# Designing a minibinder for an Actinomycetes helix-turn-helix protein

The target is a helix-turn-helix domain-containing protein from Actinomycetes.

Target sequence: MAVSTLVTTSERDVLLADERDQQQAKALMSLLPSNGARFSAEAGEDGSAVPVPVELSEIIAQVVQAVALGHAVTVNAMPAELTTTAAAQLLGVSRPTLMRKINAGEIPSHKVGSHTRLRTADVLKEKHDRRQRQLAAFEELRALEDD

Starting minibinder: SERIERLAERDGFIQRLPGESDEAFEARKRQTMALFRRAFDAARDGDEQLAAIILEVLGLEPADLEDYGLSYAQ

In silico complex, binder last:
């Protein structure tokens, strides 16, 4: 029976940071230089430091920033391009809504044969921008309720 | 209102998050549907500013409501 292997790979957890983790992450971010984060890994028993390349250090800093903000964190390897169905799922919108945005030129797309494709980077940028608008709207709604 | 909920689930508007328990998903679904109802009620009552704010919280535009068979007053 091979089903258990597939279930194991599909059961990876979302990382949830508690308040202590958030505080530790905020403290770390306050110590990082404004011109970019640099991390080192402790290698071996001696505590010798191995510098982490700057690009990887920036990825690490983004995760620490997300923890400092109290965000849930997931790590996924994503293809460079998405179908419209996958892009709609990633954005959290219906396929008709995504198609309206594509047809209005609001999100970049291109053709591969007869199929519409989107670059994952462009979809993630739109996802981020939508999230920022939602957060702003949520704060506006809270202000109207004065709670 | 049950019809709107079924359509939103079918079209993926309300989807389970990775690692989300059934109980947590149902609670979040109820909150989302309450916001849907609030947006609809605000639009019906002519409070277009409140309706627009709630739609933005949900990540929706007025055209999206038309896909679910709802009217949105300007």

All structures and binding effects here are computed predictions, not measurements.

## V57N

V57N is expected to weaken binding. V57, in binder helix 3, rests against target A137 and F138 and makes a backbone hydrogen bond to Q134. The variant has no reliable placement, plausibly because a polar amide suits this nonpolar patch poorly.

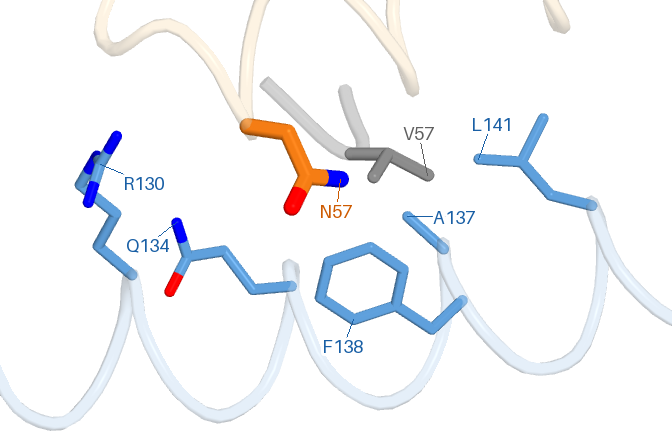
V57N near target Q134, A137 and F138, with the old side chain gray, the new one orange and target residues blue. In every panel, a dashed line is a polar contact in that particular model; only those that persist from model to model count as bonds in the text.

## R38E

The R38E variant's affinity is estimated to be lower than that of the current lead, still the starting design. R38, in binder helix 2, forms a salt bridge with target E145. Glutamate would turn that attraction into repulsion, which may explain why no clear binding mode emerges.

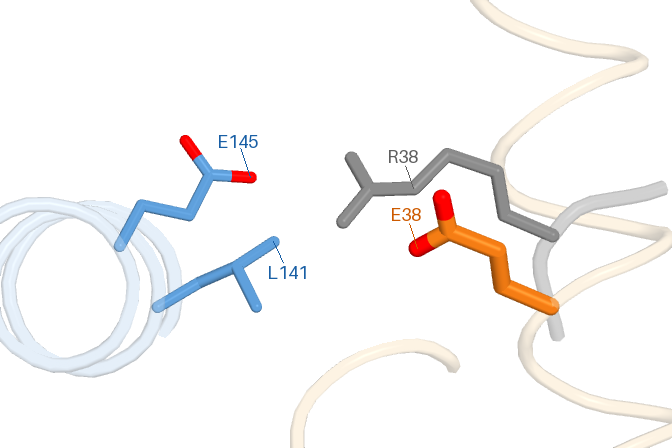
R38E beside target L141 and E145.

## R38N/E56Q

The predicted effect of R38N/E56Q is weaker binding. Binder R38 pairs with target E145, while E56 in helix 3 pairs with target R133 and touches A137. Neutral amides can form neither salt bridge. The pose becomes uncertain, and the two mutations cannot be judged separately.

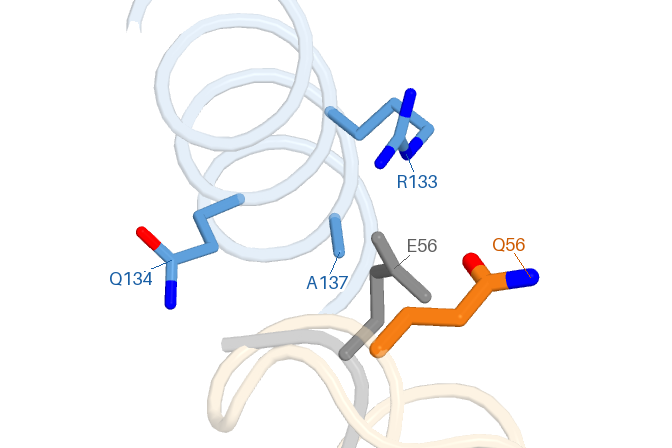
E56Q near target R133, Q134 and A137.

## F13L/I54A

Scoring places F13L/I54A below the current lead. Binder loop residue F13 has no consistent target contact here, whereas I54 in helix 3 lies against target L141. Shrinking both could loosen the interface or the binder's fold, but without a dependable pose the cause stays open.

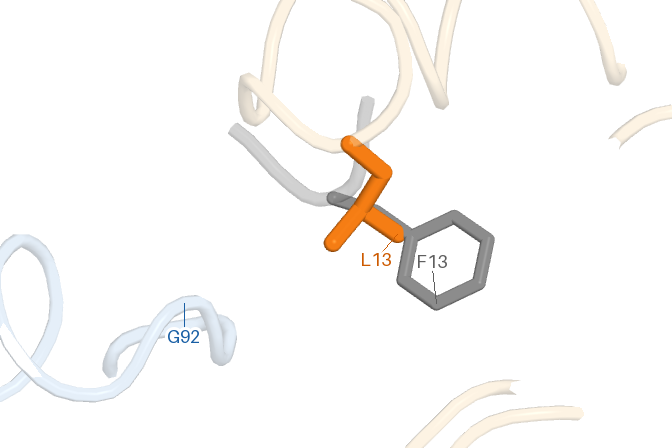
F13L with target G92.

## E56I/V57F

Introduce E56I/V57F and predicted binding declines. Isoleucine gives up the binder's salt bridge to target R133, and phenylalanine may be too bulky for valine's place beside target A137 and F138. Either could account for the unresolved pose.

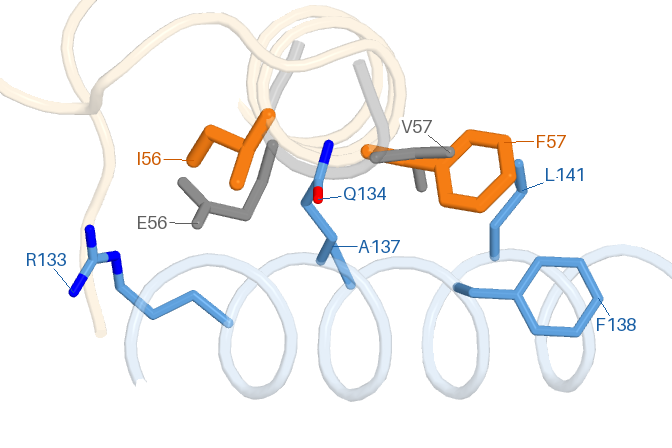
E56I/V57F near target R133, A137 and F138.

## I53V/G59V

I53V/G59V is expected to weaken binding. I53 in binder helix 3 covers target E140 and L141, and G59, in the following loop, hydrogen-bonds to target R130 through its backbone. Valine shortens the first side chain and may strain the loop at the second. The variant cannot be placed with confidence.

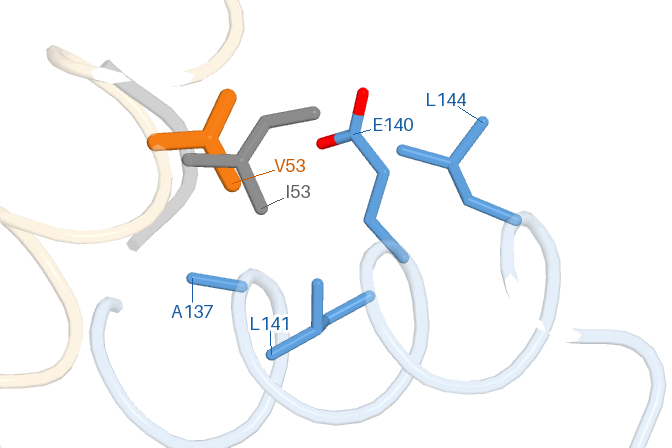
I53V, laid onto the earlier design's pose, near target A137, E140 and L141.

## D64W

The D64W variant's estimated affinity falls below the current lead's. D64, in binder helix 4, hydrogen-bonds to target T97 and forms a salt bridge with R100. A bulky, uncharged ring is a poor substitute for that carboxylate, which probably explains why the pose is no longer well defined.

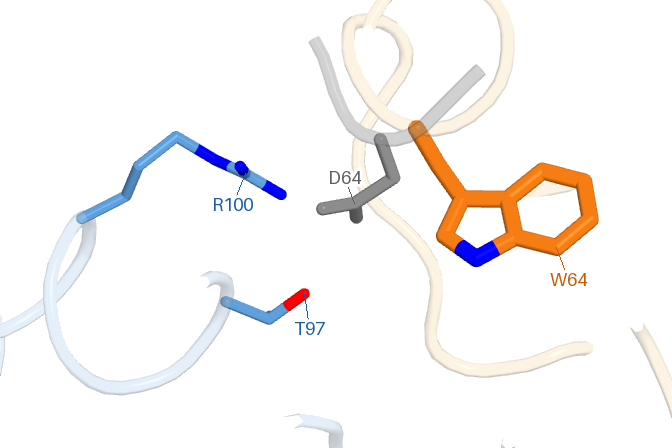
D64W beside target T97 and R100.

## A63P

With A63P, modelled binding gets weaker. Binder A63 only grazes target R100, so there is little direct contact to lose. Proline may instead disturb helix 4 next to D64, though the modelled complex is too uncertain to confirm this.

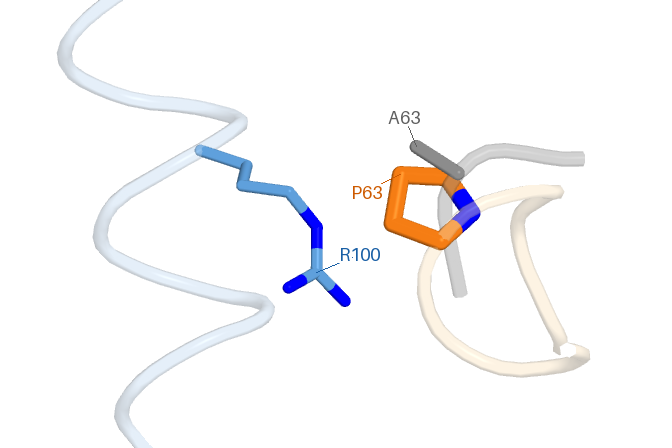
A63P near target R100.

## D64K

Scoring puts D64K below the current lead. Lysine brings a positive charge to where the binder's aspartate paired with target R100, and no convincing pose results. Together with D64W, this suggests that the starting arrangement needs a short acidic side chain here.

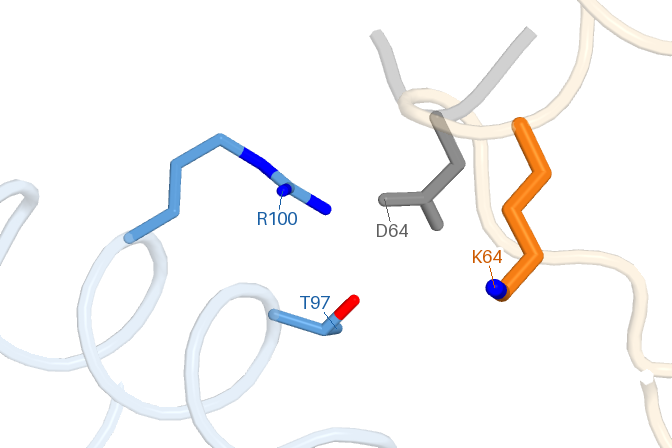
D64K beside target T97 and R100.

## L50I

Introduce L50I and the prediction is improved binding. In binder helix 3, L50 only brushes target L141 and L144, whereas isoleucine settles against L141 and the pose shifts. Binder D11 gains a backbone hydrogen bond to target R131 and a hydrogen bond to Q134, and binder F13 meets target F138.

In exchange, binder I54, G59 and E61 lose their contacts with target L141, R130 and K101, respectively. The benefit may come from the overall repositioning as much as from the branched side chain itself. This variant becomes the current lead.

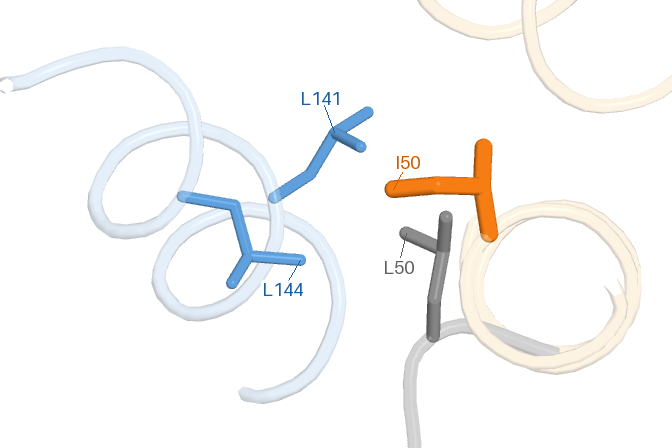
L50I near target L141 and L144.

## A73N

A73N is expected to leave binding about as is. Neither residue makes a lasting target contact from this loop position near the binder's C-terminus. The current lead keeps its alanine.

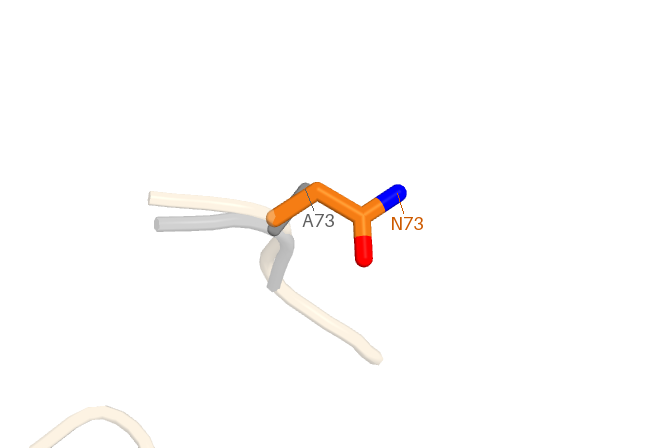
A73N, with no target residue close enough to be drawn.

## F13I

The F13I variant's affinity is estimated to be lower than the current lead's. Since the pose shifted, binder F13 has been lying against target F138. Isoleucine lacks the broad aromatic face for this contact, a plausible reason why the variant finds no dependable placement.

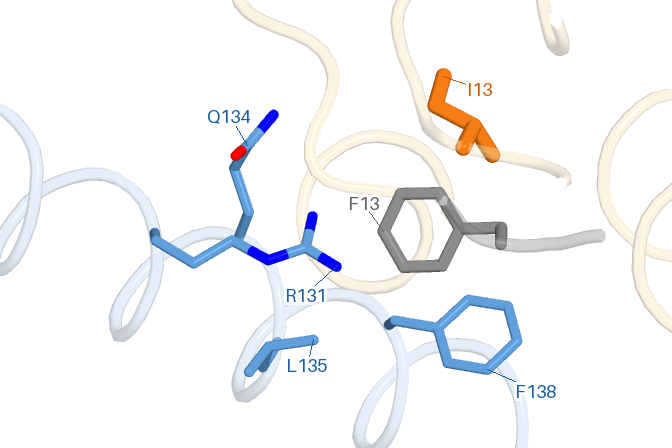
F13I, laid onto the earlier design's pose, near target Q134, L135 and F138.

## G59R

The predicted effect of G59R is stronger binding. The binder's glycine is only just within reach of target R130 and Q134. Arginine extends along both and hydrogen-bonds to the backbone of target G92. These additions apparently outweigh having a positive charge close to R130, and G59R joins the current lead.

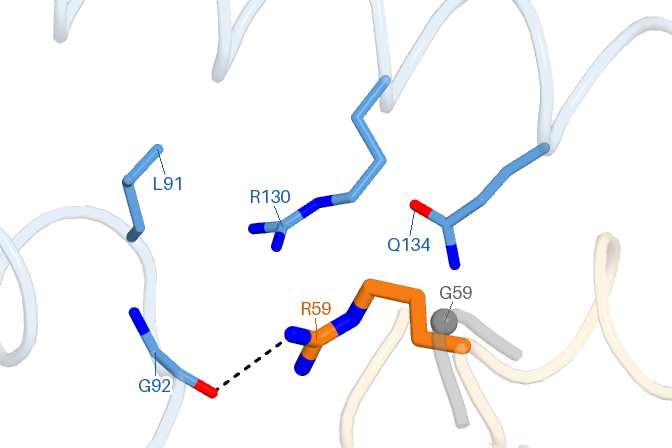
G59R near target G92, R130 and Q134.

## F36L/R59L

Scoring places F36L/R59L far below the current lead. F36 in binder helix 2 presses against target F138 and L141, while leucine merely skims L141. Binder L59 keeps contact with target Q134 and makes a backbone hydrogen bond to R130, but loses the bond to G92.

Elsewhere, binder E61 regains its salt bridge to target K101, and binder E56 loses its packing against target R133. Thinner hydrophobic coverage is a plausible cause of the large drop, but either mutation could contribute.

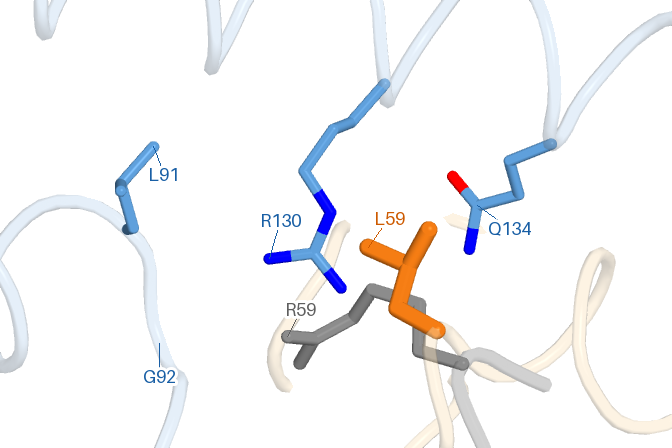
R59L near target G92, R130 and Q134.

## Q49R/I53L

With Q49R/I53L, predicted binding improves. In binder helix 3, Q49 has only glancing contact with target E140 and L144, whereas arginine forms a salt bridge with E140. Binder L53 covers target A137, E140 and L141, just as isoleucine does. The charge pair is the visible gain, though neither mutation is tested alone. Both are carried forward.

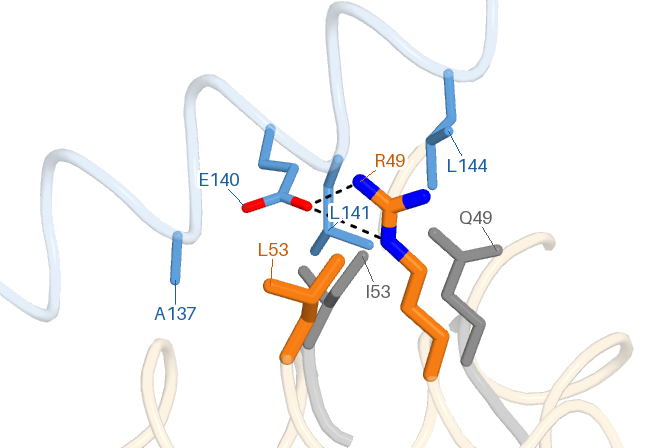
Q49R/I53L near target A137, E140, L141 and L144.

## A8L/L55I

A8L/L55I is expected to improve binding. Neither position, in binder helices 1 and 3, contacts the target consistently before or after. Elsewhere, binder D11 and F13 gain packing against target Q134, and F13 also reaches L135. Binder L35 and A39 lose contact with target F138 and L141, respectively, and binder R59 loses its bond to target G92.

The contacts do not explain the gain directly, and a small adjustment within the binder may be responsible. Both mutations enter the current lead.

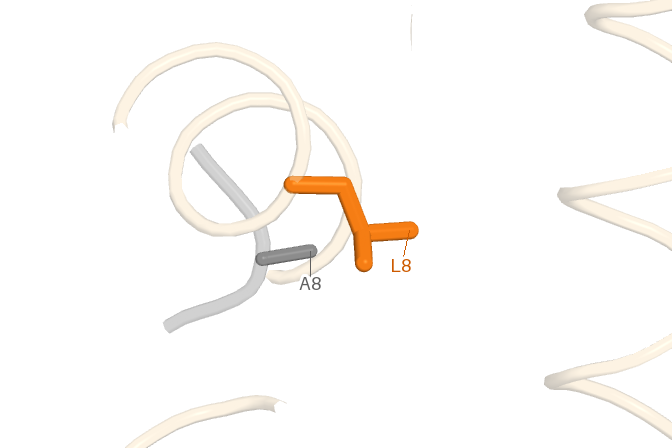
A8L, with no target residue close enough to be drawn.

## R59E

The R59E variant's affinity is estimated to be lower than the current lead's. Glutamate replaces a like-charge encounter with a salt bridge to target R130 and still touches Q134. However, it gives up arginine's packing along R130 and hydrogen bond to Q134, and binder E61 loses its packing against target S94. Reach and hydrogen bonding seem to matter more here than matching charges, so R59 stays.

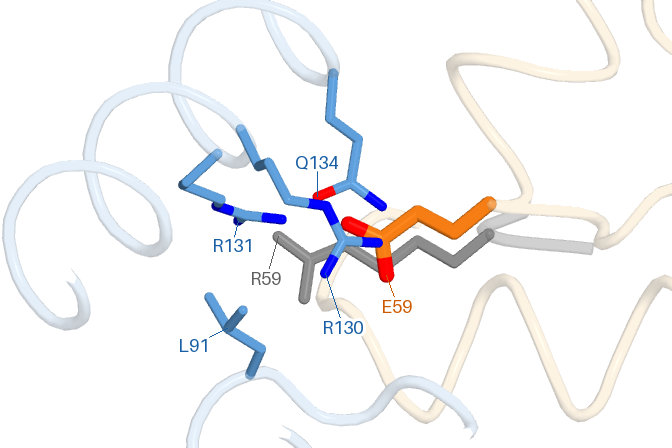
R59E near target R130 and Q134.

## The final design

The best design overall carries A8L/Q49R/L50I/I53L/L55I/G59R. It is predicted to bind far better than the starting design, with a confidently modelled interface.

Final sequence: SERIERLLERDGFIQRLPGESDEAFEARKRQTMALFRRAFDAARDGDERIAALIIEVLRLEPADLEDYGLSYAQ

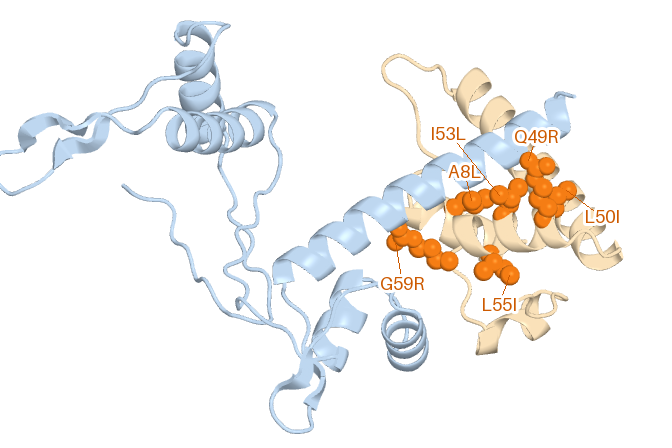
The final complex, with the target pale blue, the binder pale orange and side chains that differ from the start as orange spheres.

## What this target wants from a binder

The predictions favor hydrophobic coverage of the target's C-terminal helix, especially L135, A137, F138, L141 and L144. The binder supplies it with aromatic F13 and F36 and aliphatic L35, I50, L53 and V57. Keep the ring at 13 and a compact nonpolar residue at 57. Shrinking 36, 53 or 54 also looks unfavorable, though each was reduced only alongside another mutation.

Around that strip, the models favor complementary charges: binder R38 with target E145, R49 with E140, and E56 with R133. Binder D11 adds hydrogen bonds to target R131 and Q134, and binder E61 to target S94 and T97. At binder position 59, arginine is preferred to glycine or glutamate despite the nearby target R130, so charge alone is an unreliable guide.

Avoid an acid at binder position 38. Proline at 63 and tryptophan or lysine at 64 are disfavored in the starting pose, although neither position is among the final design's steady contacts. Finally, residues at the edge of the interface or outside it deserve attention, since L50I and A8L/L55I both improve predicted binding while rearranging contacts elsewhere.